Student: The target is a bacterial GxxExxY protein, with this sequence: MTELIYKDLSYKITGLIFEIDNIIGHGQSEKVYGDMFEKLLQREKITYKREVYFPIKVEGQLIKKCFFDFLINDKIIIELKANDINYKQVCSQLFKYLKTSNKKLGLIYRFTKGGVRTKRIPLFD

The starting minibinder is: FGLTEAEIRREMRRAFRRLYRRLGGGDPARLYEAFIKEARRFTDDLQLVDDVFIEMLDEAAFAERAR

Computed backbone of the complex, before any changes:
């Protein structure tokens, strides 16, 4: 069963991304998109953490340090991209991360010449 | 018994066109919020909703440039 709060929160987040694109367009740095998104999250009083550390470990040994751009309301992992470079790797890493962190939804947003592109990566029970 | 994906896409595209006439000159976030309310009547597939919105927004922008 899909929880309604996840749906509404995810739609609201996606709406903020469209607002960012409307204001500054494509071609900005990922830092700029992140800074804008953080301001909008604060405006909407949405609880978040930024530059969230998520280590990948095998048998207790650290294999890779991973950072994702945002964690919203301790539930939704967000990744912002200024281009399409390594997009498949980002999707794969986010999926692996959901499995190890017990989070159920990841959202990837790309700011491209053709506008915003969205990808929802759910982890179903 | 239920709608096919093609039928769902068609209904969402019609909803987008209605809303765009009222809201298309303004903030895309407001248009998106209105679109979501209509699209939820047809599907729970959140990615499909986003895909249709983006496609229709791109089409609208292209049509305005061709004018």
């Amino acid at each position: 069963m899909t929880e309604l709060i996840y749906k509404d929160l995810s739609y609201k987040i996606t709406g903020l991304i469209f607002e960012i694109d409307n204001i500054i367009g494509h071609g900005q740095s990922e830092k700029v998109y992140g800074d804008m998104f953080e301001k909008l999250l604060q405006r909407e009083k949405i609880t978040y953490k930024r530059e969230v550390y998520f280590p990948i470990k095998v048998e207790g040994q650290l294999i890779k340090k991973c950072f994702f751009d945002f964690l919203i309301n301790d539930k939704i992992i967000i990744e912002l991209k200024a281009n399409d470079i390594n997009y498949k790797q980002v999707c794969s890493q986010l999926f692996k991360y959901l499995k190890t962190s017990n989070k159920k939804l990841g959202l990837i947003y790309r700011f491209t010449k053709g506008g915003v592109r969205t990808k929802r990566i759910p982890l179903f029970d | 018994f239920g709608l096919t994906e093609a039928e769902i896409r068609r209904e969402m595209r019609r909803a987008f066109r209605r809303l765009y006439r009222r809201l298309g000159g303004g903030d895309p976030a407001r248009l998106y919020e209105a679109f979501i309310k209509e699209a939820r009547r047809f599907t729970d597939d959140l990615q499909l909703v986003d895909d249709v919105f983006i496609e229709m927004l791109d089409e609208a922008a292209f049509a305005e440039r061709a004018r």

Tutor: Structures and binding changes alike come from a model's prediction of each variant's interface, not from measurement.

Student: With that binder as the template, what do Y32M and I54V do?

Tutor: The mutant scores below the template, and the model cannot place it reliably. In the template, binder Tyr32 lies against target Tyr11, Thr14, Gly15 and Phe18 and hydrogen-bonds to Arg120, while binder Ile54 meets target Phe18 and Arg117. The smaller replacements may cover this surface less well.

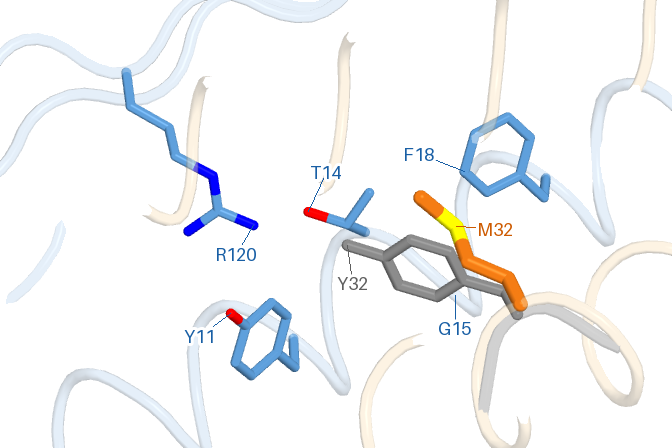
Y32M laid onto the template's pose near target Tyr11, Phe18 and Arg120, with the old side chain gray, the new one orange and target residues blue. Throughout, dashed lines are the polar contacts of just the one model drawn; the description keeps to bonds found in a majority of the models.

Student: What about Y32R with Q47S?

Tutor: This also ranks lower, with no dependable binding arrangement. Arginine puts a flexible, charged chain where the binder has a ring, and serine may be too short for binder Gln47's hydrogen bonds to target Thr118 and Arg120. Either could be responsible.

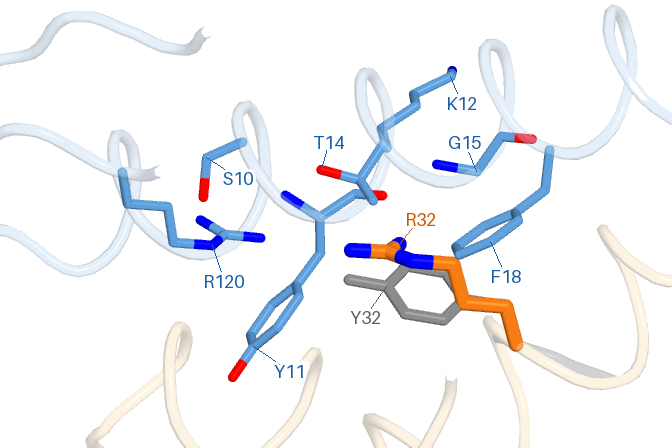
Y32R laid onto the template's pose near target Tyr11, Thr14, Gly15 and Phe18.

Student: And I36L with L46P?

Tutor: The pair is predicted to be damaging. In the template, binder Ile36 and Leu46 both rest on target Tyr11, with the leucine also reaching target Lys7 and Arg120. The mutant's placement is too uncertain for contacts to explain the decline.

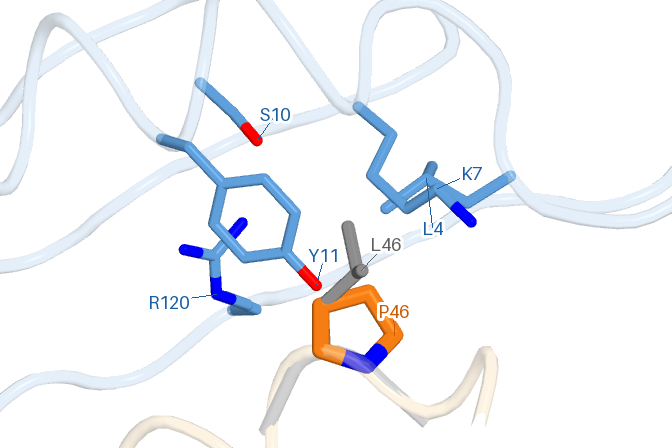
L46P beside target Lys7, Tyr11 and Arg120.

Student: What does P28K do alone?

Tutor: It comes out far ahead in the prediction and becomes the template. Pro28, in the binder's second helix, contacts only target Asn22. Lysine lies against target Phe18, forms a salt bridge with Asp21 and hydrogen-bonds through its backbone to Asn22. Its long hydrocarbon stem and charged tip plausibly suit an aromatic ring beside an acid. Binder Asp27 also gains a hydrogen bond to target Asn22, and binder Ala29 settles against target Phe18 and Glu19, though the bond from binder Tyr32 to target Arg120 goes.

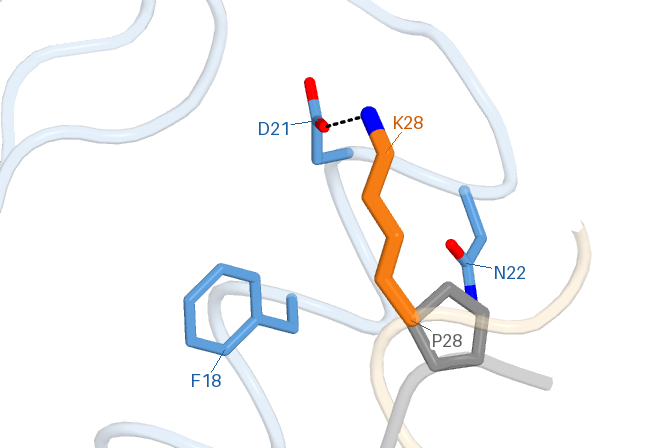
P28K beside target Phe18, Asp21 and Asn22.

Student: How does Q47Y fare on that template?

Tutor: It ranks far lower. Gln47, in the binder's third helix, hydrogen-bonds to the backbone of target strand residues Thr118 and Arg120. Tyrosine instead leans on target Arg120 and Pro122. An amide can both donate and accept along a strand's edge, and ring packing seems a poor substitute.

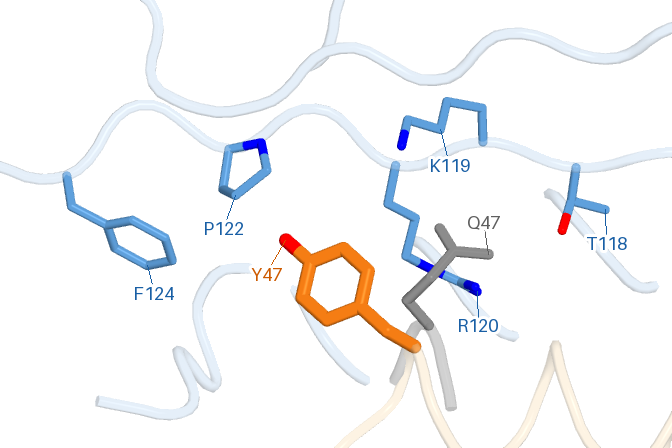
Q47Y beside target Thr118, Arg120 and Pro122.

Student: Suppose the replacements are L46I and I54N?

Tutor: The calculation strongly disfavors them. Binder Ile46 keeps leucine's partners and adds target Leu4. Binder Asn54 only grazes the strand where isoleucine sits against target Arg117 and Thr118, and binder Asp50 loses its hydrogen bond to that threonine. Lost packing at 54 is the likelier cause, though it is not isolated.

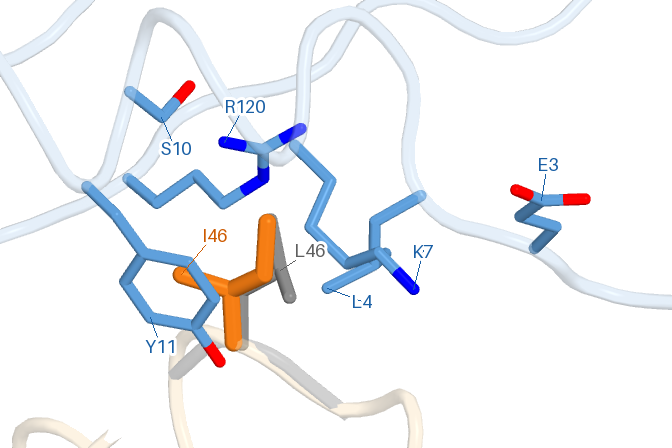
L46I beside target Leu4, Lys7, Tyr11 and Arg120.

Student: What happens with E33R and L46P?

Tutor: This mutant scores above the template, and both replacements carry forward. Binder Glu33 has no steady partner, whereas arginine pairs with target Glu19, despite the like charge of target Arg43 nearby. Binder Pro46 keeps the contacts with target Lys7, Tyr11 and Arg120, while binder Gln47 loses its bond to the target's Thr118 backbone. The charge reversal may help, but the credit cannot be divided. Proline evidently fits at 46 in this setting, despite its earlier showing with I36L.

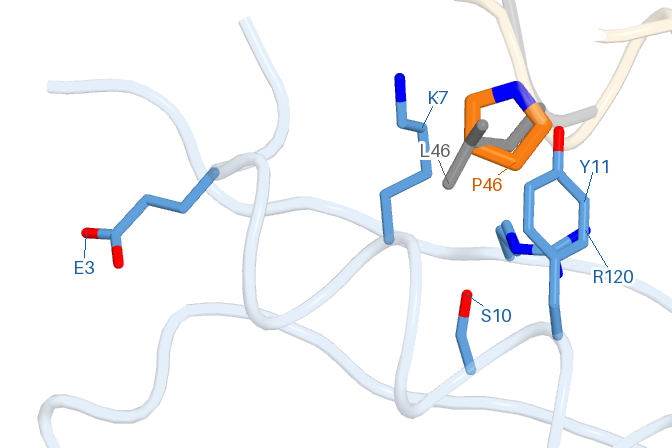
L46P beside target Lys7, Ser10, Tyr11 and Arg120.

Student: How about I54W and L57M?

Tutor: They fall far behind in the prediction. Binder Trp54 retains target Arg117 but loses Thr118, and binder Met57 gives up leucine's faint contact with target Phe18. The salt bridge from binder Asp58 to target Arg117 also disappears. Tryptophan may be too bulky to sit neatly against the strand.

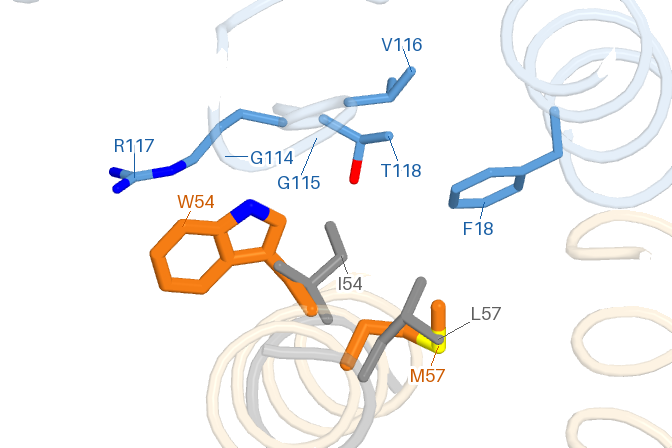
I54W and L57M beside target Phe18, Arg117 and Thr118.

Student: And D27T with D50N?

Tutor: That mutant ranks lower. Binder Thr27 loses aspartate's hydrogen bond to target Asn22, although the backbone of binder Gly26 supplies one. Neutral Asn50 on the binder cannot keep the salt bridge to target Arg120, which may be the costlier loss.

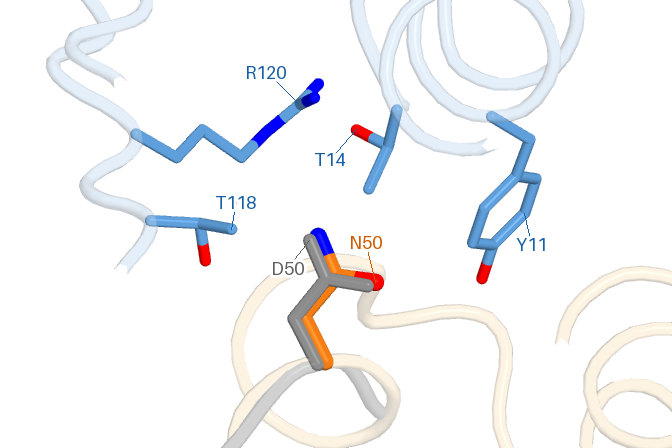
D50N beside target Tyr11, Thr14, Thr118 and Arg120.

Student: What do I8A and R40P do?

Tutor: They are predicted to be advantageous, and both join the template. Position 8, in the binder's first helix, has no steady target contact either way. Binder Arg40 pairs with target Asp8 but sits near the positive Lys7; proline gives up both and rests on target Tyr11. Binder Gln47 also regains its bond to the target's Thr118 backbone. Less repulsion and added packing could explain the gain, though an indirect effect of I8A remains possible.

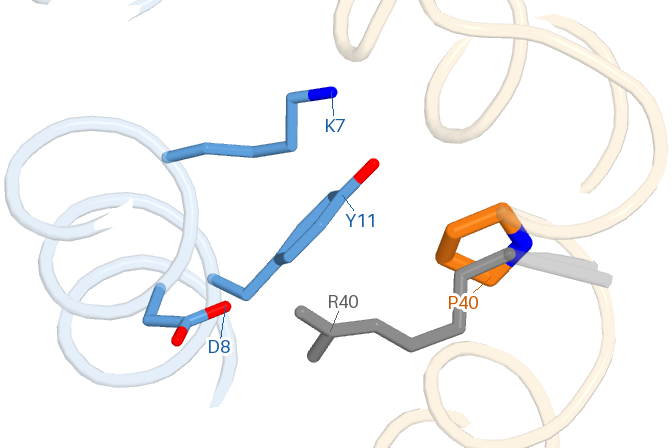
R40P beside target Lys7, Asp8 and Tyr11.

Student: What about Y32N by itself?

Tutor: It scores far below the template. Binder Tyr32 spans Tyr11, Thr14, Gly15 and Phe18 on the target helix, while asparagine reaches only Phe18. Binder Arg33 also loses its bridge to target Glu19, and binder Asp50 its bond to target Thr118. Glycine has no side chain, so target Gly15 probably leaves a hollow that a broad ring fills better than asparagine, methionine or arginine.

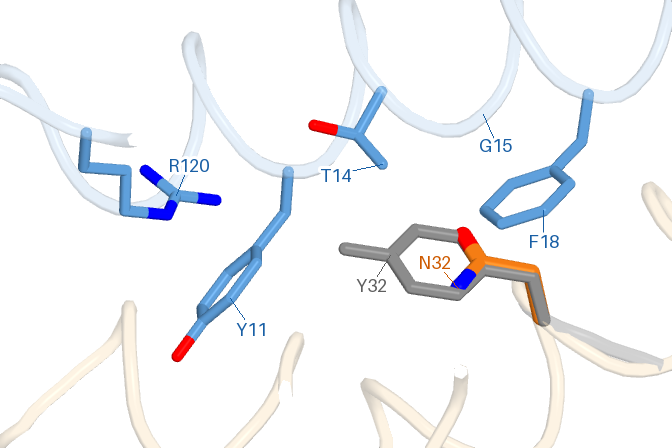
Y32N beside target Tyr11, Thr14, Gly15 and Phe18.

Student: How do I36E and P40D compare?

Tutor: They come out behind in the prediction. Binder Glu36 still touches target Tyr11, but binder Asp40 trades that ring for a salt bridge with target Lys7, and binder Arg33 parts from target Glu19. Placing acids around an aromatic patch may cost more than the new bridge returns.

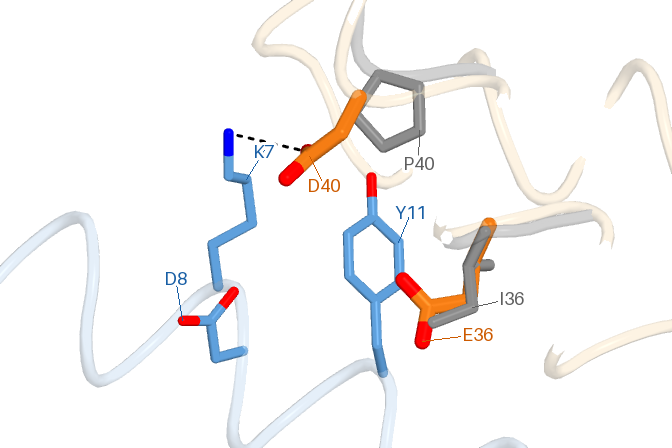
P40D and I36E beside target Lys7, Asp8 and Tyr11.

Student: And I36S with D58N?

Tutor: These are predicted to be tolerated, ranking about level, so the template stays. Binder Ser36 maintains contact with target Tyr11. Binder Asn58 loses the bridge to target Arg117 and merely brushes Gly114, and binder Arg33 loses target Glu19. Neither bridge seems essential here, although a new contact between binder Lys28 and target Asn22 may compensate.

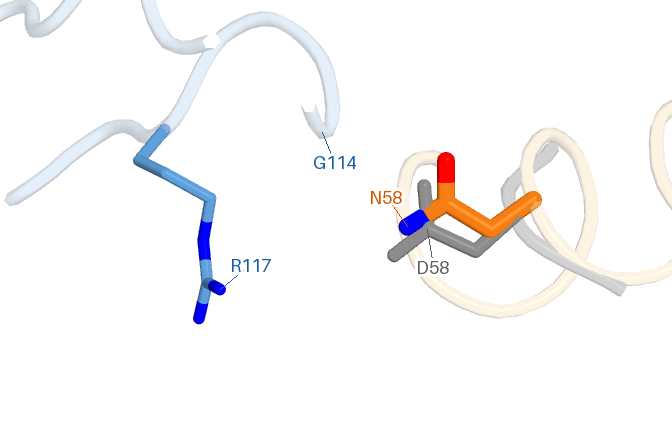
D58N beside target Gly114 and Arg117.

Student: What follows from A29N and Q47S?

Tutor: A large drop in predicted rank. Binder Asn29 leaves alanine's place against target Phe18 and Glu19 to hydrogen-bond with the Gly15 backbone, while binder Asp27 and Arg33 lose their bonds to target Asn22 and Glu19. Binder Ser47 makes none of glutamine's bonds to the strand backbone, presumably for lack of reach. Both replacements could contribute.

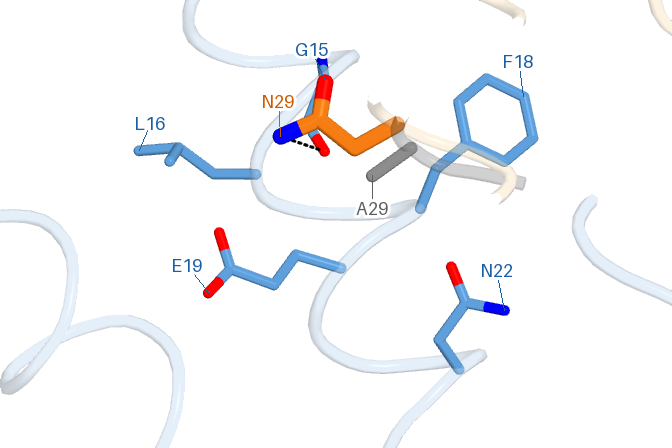
A29N beside target Gly15, Phe18 and Glu19.

Student: What about I36E with I54E?

Tutor: The pair is strongly disfavored by the calculation. Binder Glu36 stays on target Tyr11, and binder Glu54 contacts target Val116 and Arg117, even adding hydrogen bonds to Thr118. However, binder Pro40 leaves target Tyr11, and binder Pro46 loses a backbone bond to target Arg120. The new bonds may not repay the cost of stripping water from charged groups.

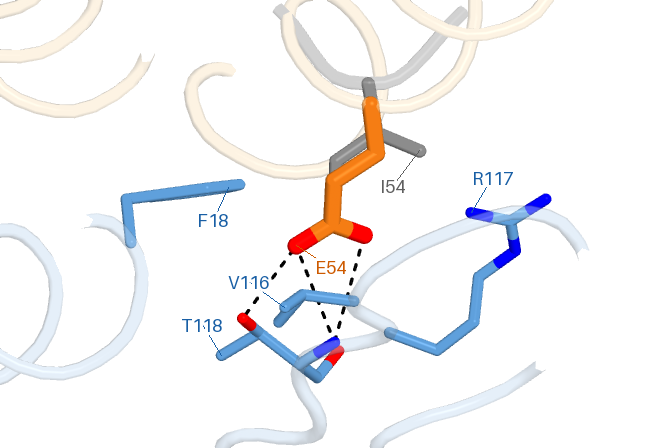
I54E beside target Val116, Arg117 and Thr118.

Student: How do A29L and D50A fare?

Tutor: They rank far lower. Binder Leu29 keeps target Glu19 but exchanges Phe18 for Gly15, perhaps because alanine's space is tight. Binder Ala50 can make neither aspartate's hydrogen bond to target Thr118 nor its salt bridge to Arg120. Binder Tyr32 also trades packing against target Tyr11 for a bond to its backbone, so the damage may have several sources.

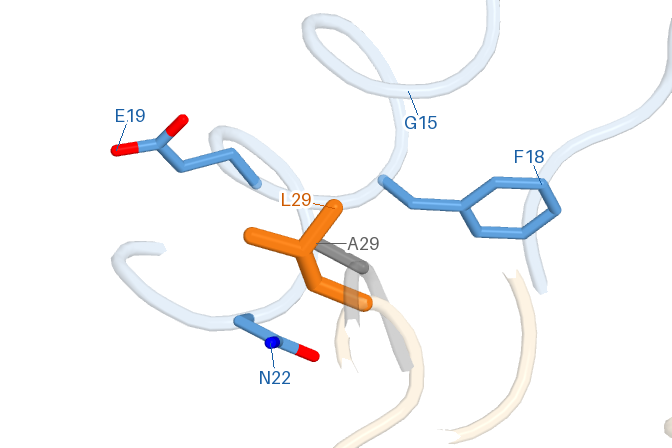
A29L beside target Gly15, Phe18 and Glu19.

Student: And D50Q alone?

Tutor: It is predicted to be severely damaging. Binder Gln50 hydrogen-bonds to target Thr14 and Thr118 but lacks the salt bridge to Arg120. Binder Pro46 and Gln47 also lose hydrogen bonds to the strand. Together with the asparagine and alanine mutants, this suggests that the site needs a short, negatively charged side chain.

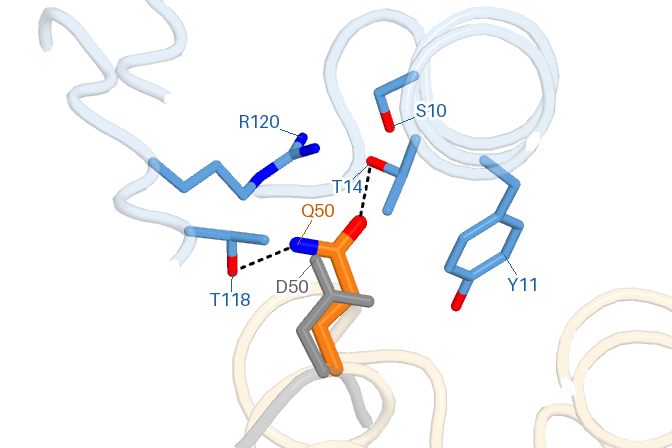
D50Q beside target Thr14, Thr118 and Arg120.

Student: Which design ranks highest overall?

Tutor: The template carrying I8A, P28K, E33R, R40P and L46P, which scores far above the start and has a confidently predicted interface. Its sequence is: FGLTEAEARREMRRAFRRLYRRLGGGDKARLYRAFIKEAPRFTDDPQLVDDVFIEMLDEAAFAERAR

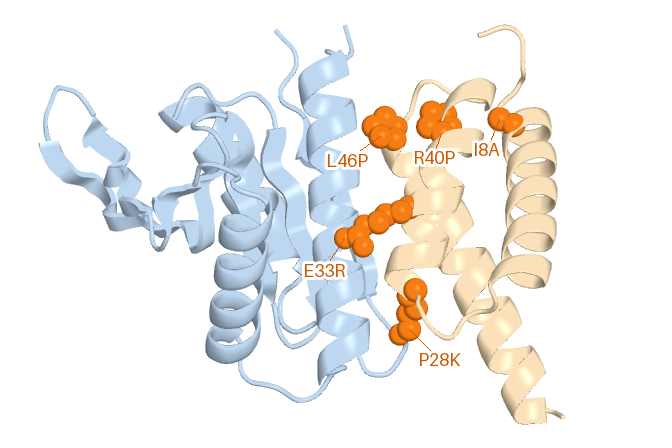
The final complex, with the target pale blue, the binder pale orange and side chains that differ from the start as orange spheres.

Student: So what does this target want from a binder?

Tutor: Along the target helix, the predictions favor tyrosine at binder position 32, covering the stretch from target Tyr11 to Phe18, and lysine at binder position 28, reaching across target Phe18 to Asp21. Along the strand, they favor binder Gln47 for backbone hydrogen bonds and binder Asp50 to pair with target Arg120. Single replacements support each of these choices.

Paired replacements point less firmly to a small Ala29, a positive Arg33 and a compact, nonpolar Ile54 on the binder, with prolines at 40 and 46 against target Tyr11. Serine at binder position 36 and asparagine at 58 are tolerated together.

The predictions argue against removing the binder's ring at 32, amide at 47 or charge at 50, and more tentatively against larger residues at 29, acids at 36 and 40, and bulky or polar residues at 54. They favor keeping the close fit to both helix and strand over adding a hydrogen bond or salt bridge that disturbs it.